# Fitting a minibinder to the strand edge of a universal stress protein

The surface covered by this 76-residue minibinder belongs to a universal stress protein from Rhodobacterales. Through its middle runs a largely hydrophobic β-strand with an edge available for backbone pairing. On one side lie a loop and a short helix, and on the other a helix that displays leucines among charged residues.

Target sequence: MSGIIICALDLDRTDHEKPVLRRALQLAQLDGARLDVMTVLPDFGSSMVGGYFPANFRENAQAKARAQLSKMVTETLGEEVDHEVRHVVATGRVYDEVIKAAKADTASLIVMGSHRPNLGDYVIGPNAAHVVRHAPCSVLVVRDTD

Starting binder sequence: MLKELKFEDEKIELEDTDEKIDGLPLYKIKFDGEKYFAFILGNIILLVNAKYFKENQKKIKKLLEELADLEAKERQ

Folding the sequences together gives this model.
């Protein structure tokens, strides 16, 4: 019984995302599910006054993000796994794009990280919280243990 | 205390249902007019909309079993 698990990763926090990625793979392997690894770039139009970007800037940013995503998967899970997973680079708001991808693929699980917890607290960051509120499926939030 | 989740600046109370699924305590959360079930295992929190849980019970129970097994191996 196969399905799709989406692992949403923040490339600016690579060391904190390795446990997220490992847990997502473990579950995908146990379920025989396809693992999609996903990151979301900011909307370049909204970050720019006057609209000054080279014609190929968006394409270059996406290619760089995809390479960074592949590097993280390879370093965390190995090259063979990197070749098997689907890499997704979206542009927009993190939570909107994650929810959209989950709906489009009829994903059975979204796996995301959280902020570093205080002792005794469970903290769910704003992107993960928004995804939980609106996701079409279960959401697994992976915390740092320290 | 594991009775609360912190969603950014908002604290949301976990209601203990006194029920267990596969030996895991079942917590209930209400926010934005919707009900969610929560399961806490080590460094992970599984959050499931209550309607989705009702419609997908077998799939979710399998997921919980898998998570419990993984957590048990990590304790050893």
């Amino acid at each position: 019984m196969s399905g799709i698990i989406i692992c949403a990763l923040d490339l600016d926090r690579t060391d904190h995302e390795k446990p997220v990625l490992r847990r997502a793979l473990q579950l995908a392997q146990l379920d025989g599910a396809r693992l999609d690894v996903m990151t979301v770039l900011p909307d370049f139009g909204s970050s720019m006054v006057g609209g000054y970007f080279p014609a190929n800037f968006r394409e270059n940013a996406q290619a760089k993000a995809r390479a960074q995503l592949s590097k993280m998967v390879t370093e965390t899970l190995g090259e063979e796994v990197d070749h098997e997973v689907r890499h997704v680079v979206a542009t927009g708001r993190v939570y909107d794009e994650v929810i959209k991808a989950a709906k489009a693929d009829t994903a059975s699980l979204i796996v995301m990280g959280s902020h570093r917890p205080n002792l005794g607290d469970y903290v769910i960051g704003p992107n993960a919280a928004h995804v939980v509120r609106h996701a079409p499926c279960s959401v697994l939030v992976v915390r740092d243990t320290d | 205390m594991l009775k609360e989740l912190k969603f950014e600046d908002e604290k949301i109370e976990l209601e203990d249902t006194d029920e267990k699924i596969d030996g895991l305590p079942l917590y209930k959360i209400k926010f934005d007019g919707e009900k969610y079930f929560a399961f806490i295992l080590g460094n992970i929190i599984l959050l499931v909309n209550a309607k989705y849980f009702k419609e997908n019970q077998k799939k979710i129970k399998k997921l919980l079993e898998e998570l419990a097994d993984l957590e048990a191996k990590e304790r050893q």

Every structure here was modelled and every verdict on binding is a prediction from those models, with nothing measured.

At the start, the binder's fifth strand, including Ile44 through Leu47, paired with the target's Val139 and Val141. The binder's first helix lay along the target loop from Tyr122 to Ile124, and its third helix covered the target's Leu27 and Leu30. A script chose the substitutions, and each design was made from and compared with the best one so far, called the parent.

## The flanking helices and the central strand

Tyr52Val + Leu70Val ranked about level with the starting binder. In the binder's second helix, valine kept the tyrosine's contacts with the target's Pro136 and Cys137. In the third helix, Leu70 had covered the target's Gln26, Leu27 and Leu30, while the shorter valine reached only Gln26. That loss was apparently affordable, or offset elsewhere, and the parent stayed.

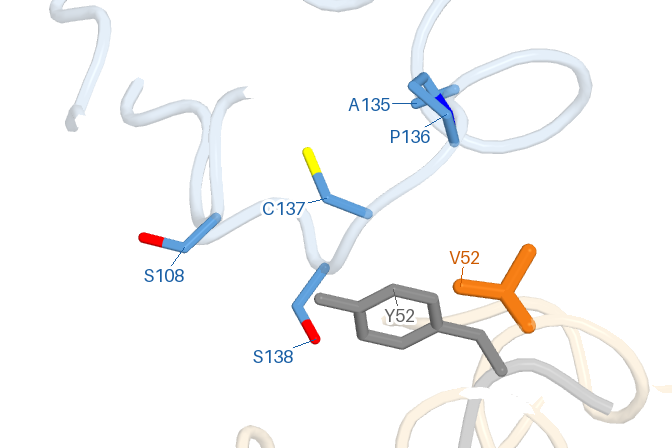
Tyr52Val near the target's Pro136 and Cys137, with the old side chain in gray, the new one in orange and target residues in blue. In every panel, a dashed line is a polar contact in that particular model; the text follows the consensus of the predictions, so the two can differ.

With Ile45Val + Leu63Tyr, predicted binding was weaker. Valine preserved the strand's backbone hydrogen bond to the target's Val141 but, one carbon shorter, lost the isoleucine's packing against Tyr122 and Arg143. Tyr63, in the third helix, still touched the target's Leu27 and Leu109 and added a hydrogen bond to Asp31. The lost packing is a plausible cause, although the tyrosine's bulk may also have mattered.

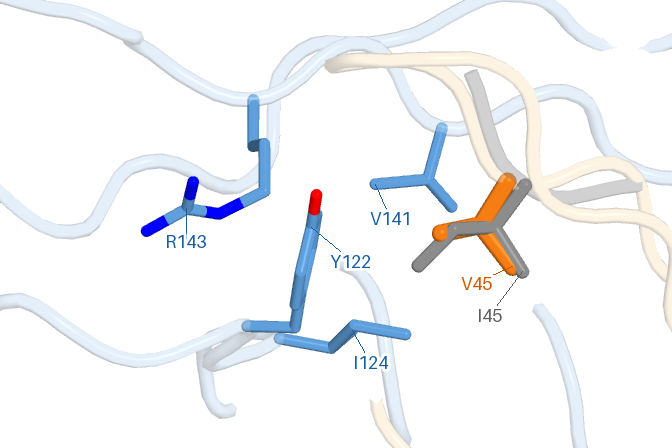
Ile45Val beside the target's Tyr122, Ile124, Val141 and Arg143.

Ile44Asn ranked better. This strand residue had rested on the target's Leu140 and Val142. Asparagine kept the Leu140 contact, gave up Val142 and formed a hydrogen bond with the target's Arg23, for which an amide oxygen is a natural partner. The binder's Leu70 and Glu71 also engaged that arginine, through packing and a salt bridge respectively. Closer involvement of Arg23 probably accounted for the gain, and this design became the parent.

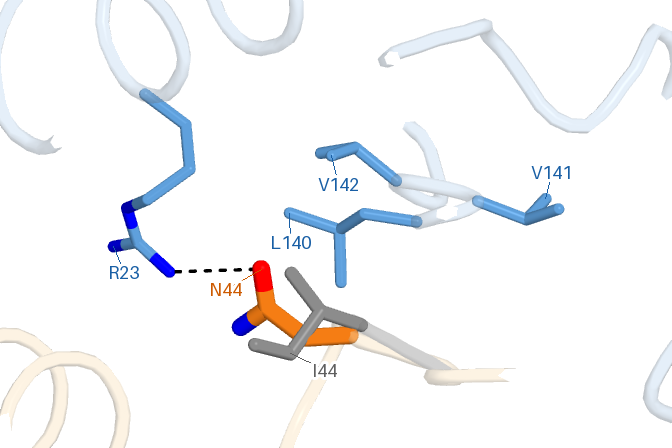
Ile44Asn among the target's Arg23, Leu140, Val141 and Val142.

Ile45Met + Leu46Lys ranked far worse and was dropped. In the parent, these strand neighbors had packed against the target's Tyr122 and Leu140 respectively. The new complex could not be modelled with confidence, so its contacts cannot be interpreted. Placing a charged lysine against a hydrophobic strand would be costly in principle, but the methionine cannot be cleared of blame.

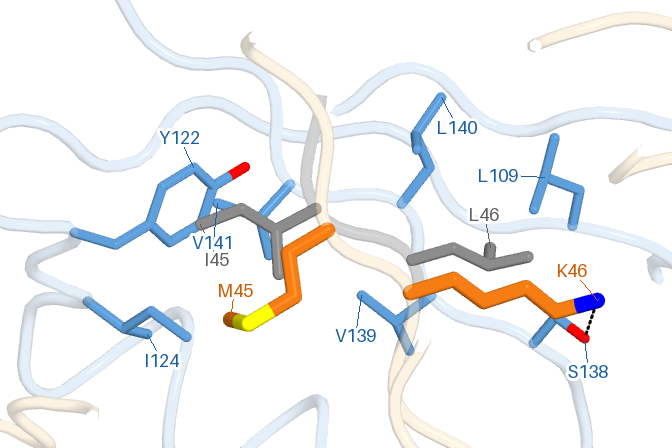
The sites of Ile45Met + Leu46Lys, with target residues including Tyr122, Ile124 and Leu140.

Leu46Ile + Leu67Met made little difference to predicted binding. Isoleucine only grazed the target's Val139 and Leu140, where leucine had sat firmly on Leu140. In the third helix, methionine reproduced Leu67's contacts with the target's Arg23, Leu27 and Leu140, as a flexible hydrophobic chain of similar size often can. Asn44 lost its hydrogen bond to Arg23 while new contacts appeared farther along the strand, so gains and losses may have cancelled. Neither substitution was kept.

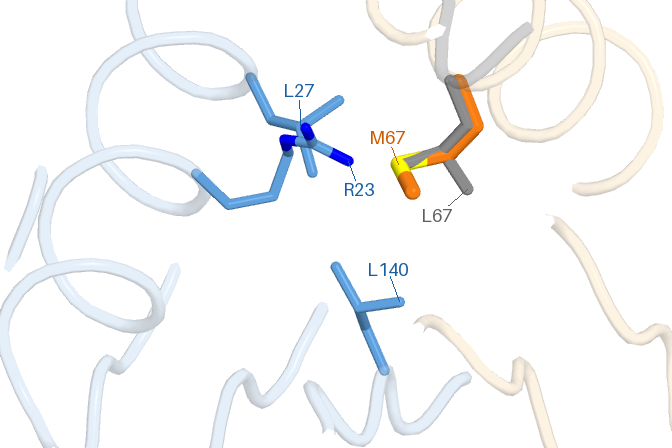
Leu67Met facing the target's Arg23, Leu27 and Leu140.

## Around the target's loop and helices

Glu4Gln was predicted to be harmless, though no improvement. Both side chains, in the binder's first helix, merely brushed the target's Tyr122. Removing a charge so far out on the rim seemed to matter little, and Glu4 stayed.

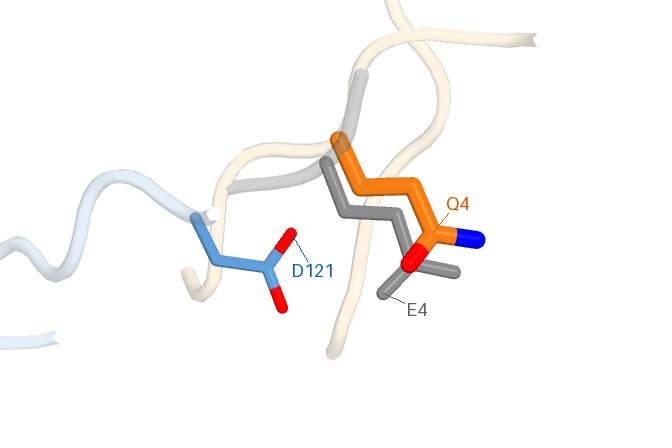
Glu4Gln near the target's Asp121.

Asn43Ala + Leu47Arg also ranked alongside the parent. In the loop before the fifth strand, alanine retained the backbone hydrogen bond to the target's Arg143 but lost the packing against Arg143 and Thr145. Arg47 kept the leucine's Val132 contact and its pairing with Val139, and added hydrogen bonds to the backbone of the target's Val131, Val132, Ala135 and Cys137. Carbonyls at the end of a helix suit arginine, which may explain how a charge was tolerated here. The pose shifted, the binder's Lys6 left the target loop, and the pair was not adopted.

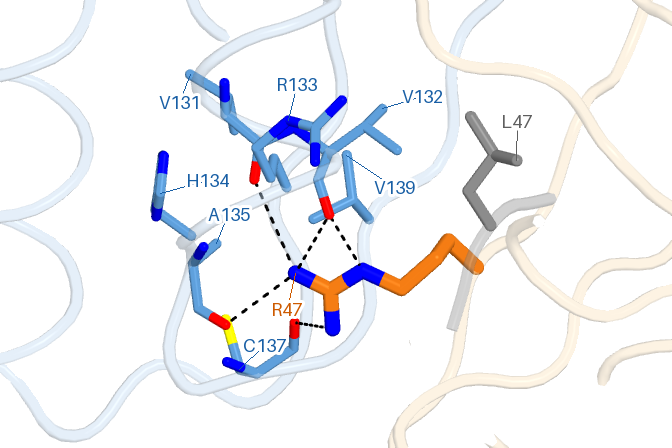
Leu47Arg beside target residues including Val131, Val132, Ala135 and Cys137.

Predicted binding was far weaker for Tyr52Phe + Leu70Arg. Phe52 made only glancing contact with the target's Pro136 and Ser138, in place of the tyrosine's hold on Pro136 and Cys137. Arg70 touched Gln26 but abandoned the target's Arg23, Leu27 and Leu30. Valine had also left those leucines without a net penalty, so lost packing is an incomplete explanation. A positive charge near Arg23, the loosening at position 52, or both may have been responsible.

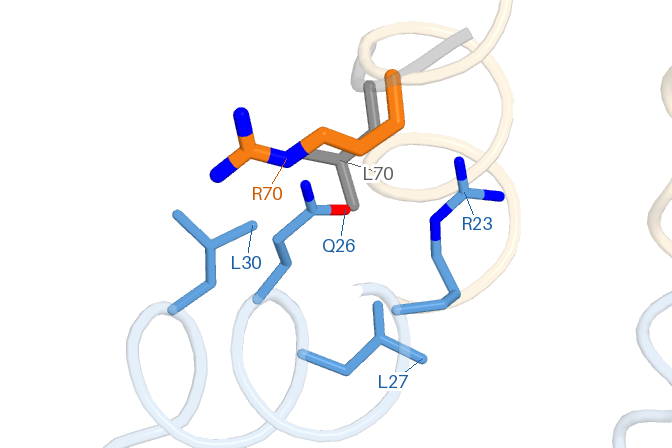
Leu70Arg opposite the target's Arg23, Gln26, Leu27 and Leu30.

Lys6Val + Asp32Lys was predicted to be helpful. Val6, in the first helix, made the same backbone hydrogen bonds to the target's Tyr122 and Ile124 as lysine had, and still lay against Val123. In a binder loop, Asp32 had formed a salt bridge with the target's Arg133, whereas Lys32 found no lasting partner. Elsewhere, the binder's Glu34 settled against Arg133, Gly42 hydrogen-bonded to Tyr122 and Leu46 reached Ser138. These contacts do not clearly explain the gain or assign it to either substitution. Both passed into the new parent.

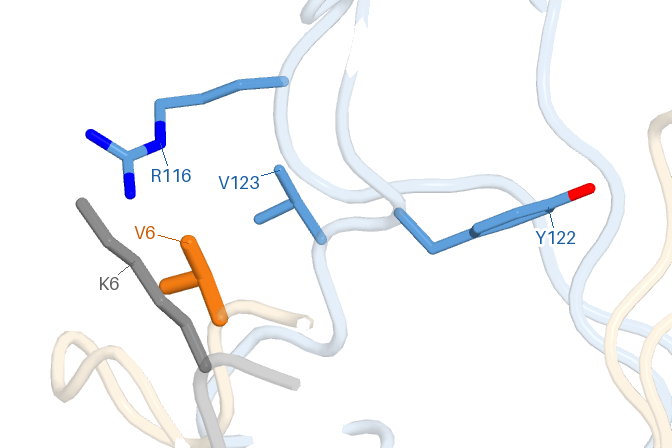
Lys6Val next to the target's Arg116, Tyr122 and Val123.

## The central strand and its surroundings

Leu47Ile ranked worse. The strand's leucine had touched both Ile124 and Val132 of the target. Isoleucine kept Val132 and the backbone pairing with Val139 but lost Ile124, and the newly gained contacts of the binder's Glu34, Gly42 and Leu46 disappeared. Leucine and isoleucine have the same atoms, but isoleucine branches closer to the backbone. Since the longer arginine had been tolerated in an earlier pair, reach or branching seems more important here than hydrophobicity alone.

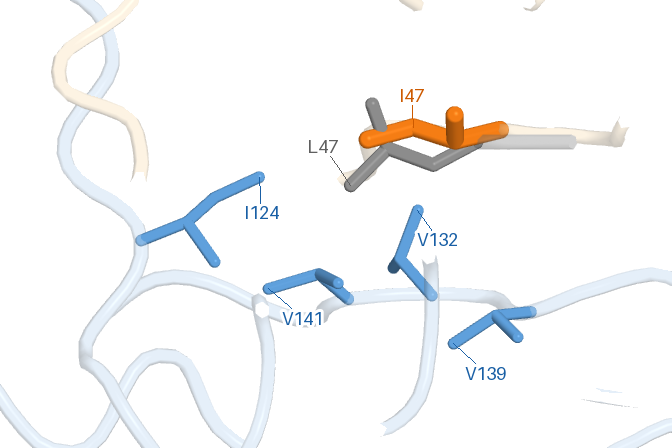
Leu47Ile among the target's Ile124, Val132, Val139 and Val141.

Lys59Glu left the ranking essentially unchanged. Neither residue at this position in the third helix made a persistent contact with the target, which probably explains why even a charge reversal went unnoticed. The parent was retained.

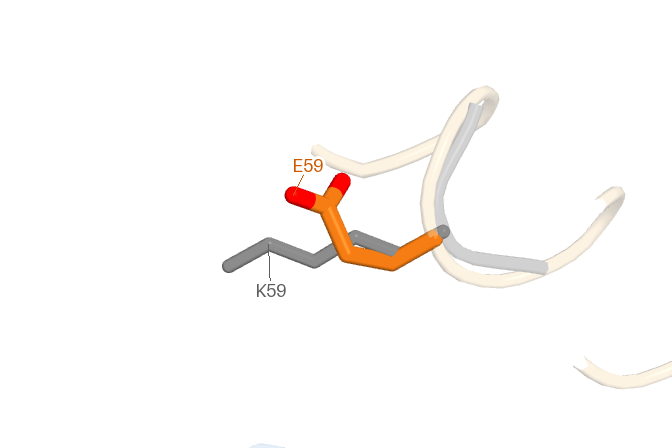
Lys59Glu, with no target residue close enough to be drawn.

For Tyr36Asn + Asn44Phe, predicted binding was stronger. In the fourth strand, Tyr36 had packed against the target's Val132 and Arg133, while asparagine scarcely reached Arg133. Phe44 exchanged the hydrogen bond to the target's Arg23 for packing against it, kept Leu140 and recovered Val142. An aromatic ring can lie against an arginine while also covering aliphatic neighbors, so it plausibly combined the advantages of both earlier residues.

The pose also shifted. The binder's Leu5 and Val6 lost contacts with the target loop, and its Ile12 moved in to pair with Ile124. Neither substitution can take sole credit, and both were carried forward.

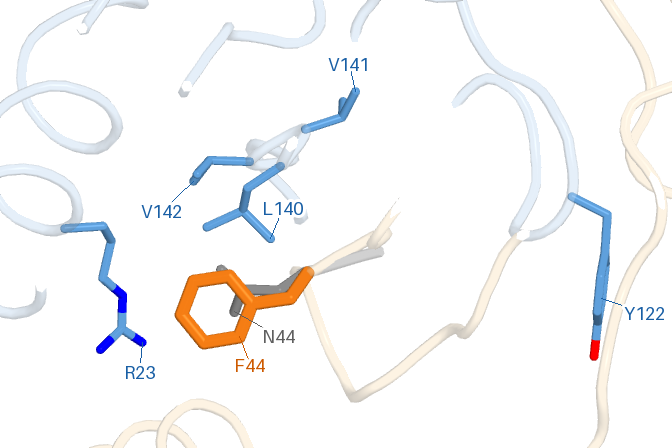
Asn44Phe with target residues including Arg23, Leu140 and Val142.

## The binder's contacts near Tyr122 and Ile124

Ile12Val was predicted to be harmful. In the parent, this loop isoleucine had made a backbone hydrogen bond with the target's Ile124 and packed against Ile124 and Ala129. Valine held no stable contact. The binder's Leu14 also let go of Tyr122 and Ile124, while Leu5 and Val6 returned to the target loop. The extra carbon of isoleucine apparently helped to hold the newer arrangement in place.

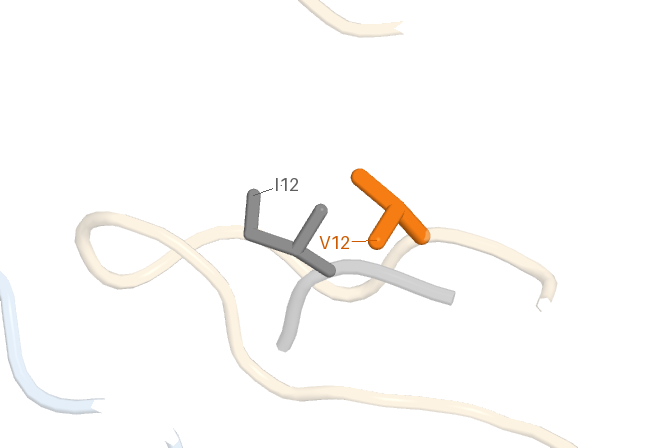
Ile12Val, with the old binder laid onto the new pose and no target residue close enough to be drawn.

Phe7Trp + Ile45Gln ranked far below the parent. Phe7, in the first helix, had by then been free of the target, but tryptophan packed against Ile124, Ala129 and Val132 in a shifted pose that cost the binder's Ile12 its contacts. Gln45 kept the backbone bond to the target's Val141 and lost the isoleucine's packing on Ile124 and Arg143. Competition from the large ring and a polar group in a hydrophobic site could each have contributed.

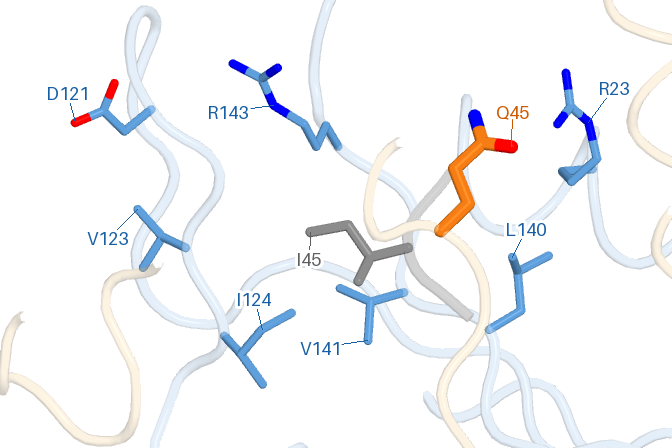
Ile45Gln with target residues including Ile124, Val141 and Arg143.

Phe31Ile + Leu46Tyr weakened predicted binding. The binder's loop phenylalanine had spanned the target's Ala129, His130 and Arg133, and isoleucine lost His130 while adding a backbone hydrogen bond to Arg133. On the strand, Tyr46 hydrogen-bonded to the target's Ser138 but no longer covered Leu140. The pose moved and Ile12 again came away from the target, suggesting that the added hydrogen bonds did not repay the lost packing.

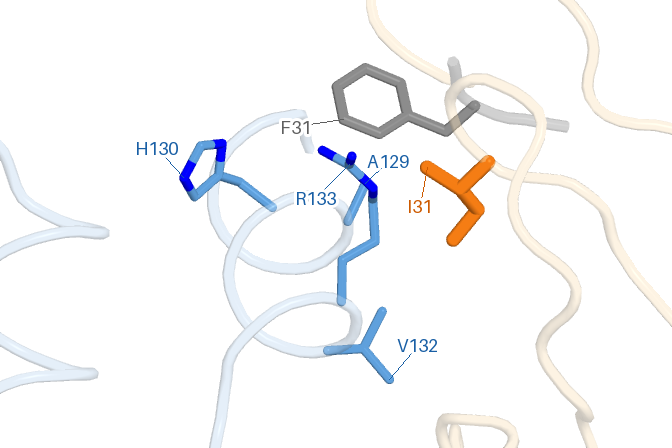
Phe31Ile beside the target's Ala129, His130, Val132 and Arg133.

Phe7Leu + Leu47Ile ranked far worse. In this parent, Leu47 had nestled among the target's Ile124, Ala128, Val132, Val139 and Val141. Isoleucine packed only against Val132, although the backbone pairing survived. Leu7 touched the target's Ile124 and Ala129, which Phe7 had not, and the binder's Ile12 lost those same partners as the pose shifted. Leu47Ile had already ranked worse alone, so it probably contributed, but Leu7 may have deepened the loss.

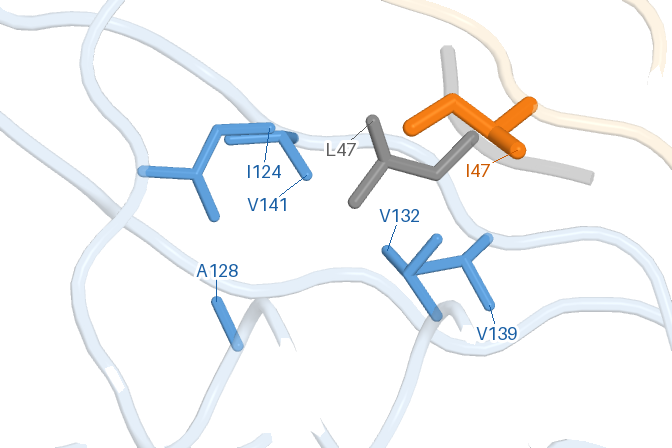
Leu47Ile with the target's Ile124, Ala128, Val132, Val139 and Val141.

## What this target wants from a binder

The best design overall was the one produced by Tyr36Asn + Asn44Phe. Relative to the start it carried Lys6Val + Asp32Lys + Tyr36Asn + Ile44Phe, ranked far better and had a confidently predicted interface.

Final binder sequence: MLKELVFEDEKIELEDTDEKIDGLPLYKIKFKGEKNFAFILGNFILLVNAKYFKENQKKIKKLLEELADLEAKERQ

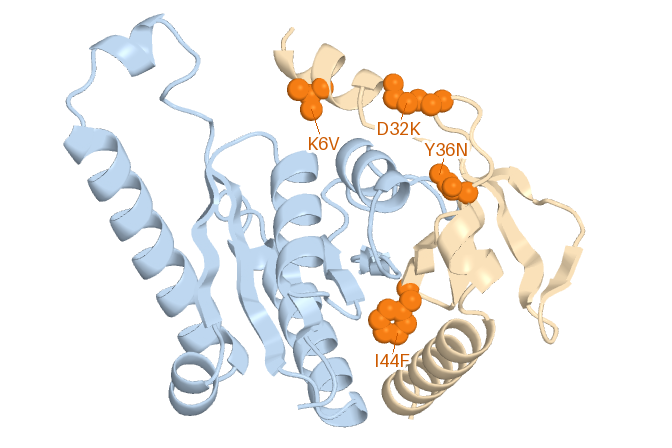
The final complex, with the target in pale blue, the binder in pale orange and side chains that differ from the start as orange spheres.

The predictions favor a binder strand paired with the target's Val139 and Val141 and lined with well-fitted hydrophobic side chains. Binder position 44 did best when it also engaged the target's Arg23, with phenylalanine in the top design. Isoleucine is favored at 45, where every replacement came in a pair that ranked lower. Position 46 suits an aliphatic residue, and 47 prefers leucine to isoleucine.

Beside the strand, the models favor binder Ile12 and Leu14 against the target's Tyr122 and Ile124, with Phe31 covering the short helix. Across the interface, the best design placed Leu67 and Leu70 over the target's Leu27, and Glu71 and Glu74 opposite Arg23, although those glutamates were never varied. Binder positions 4 and 59 tolerated changes in charge.

The predictions argue against shortening Ile12 or introducing isoleucine at 47. Less certainly, because the evidence came from pairs, they discourage positive charges at binder positions 46 and 70, replacements at 7 that compete with Ile12, and giving up close hydrophobic packing for extra hydrogen bonds.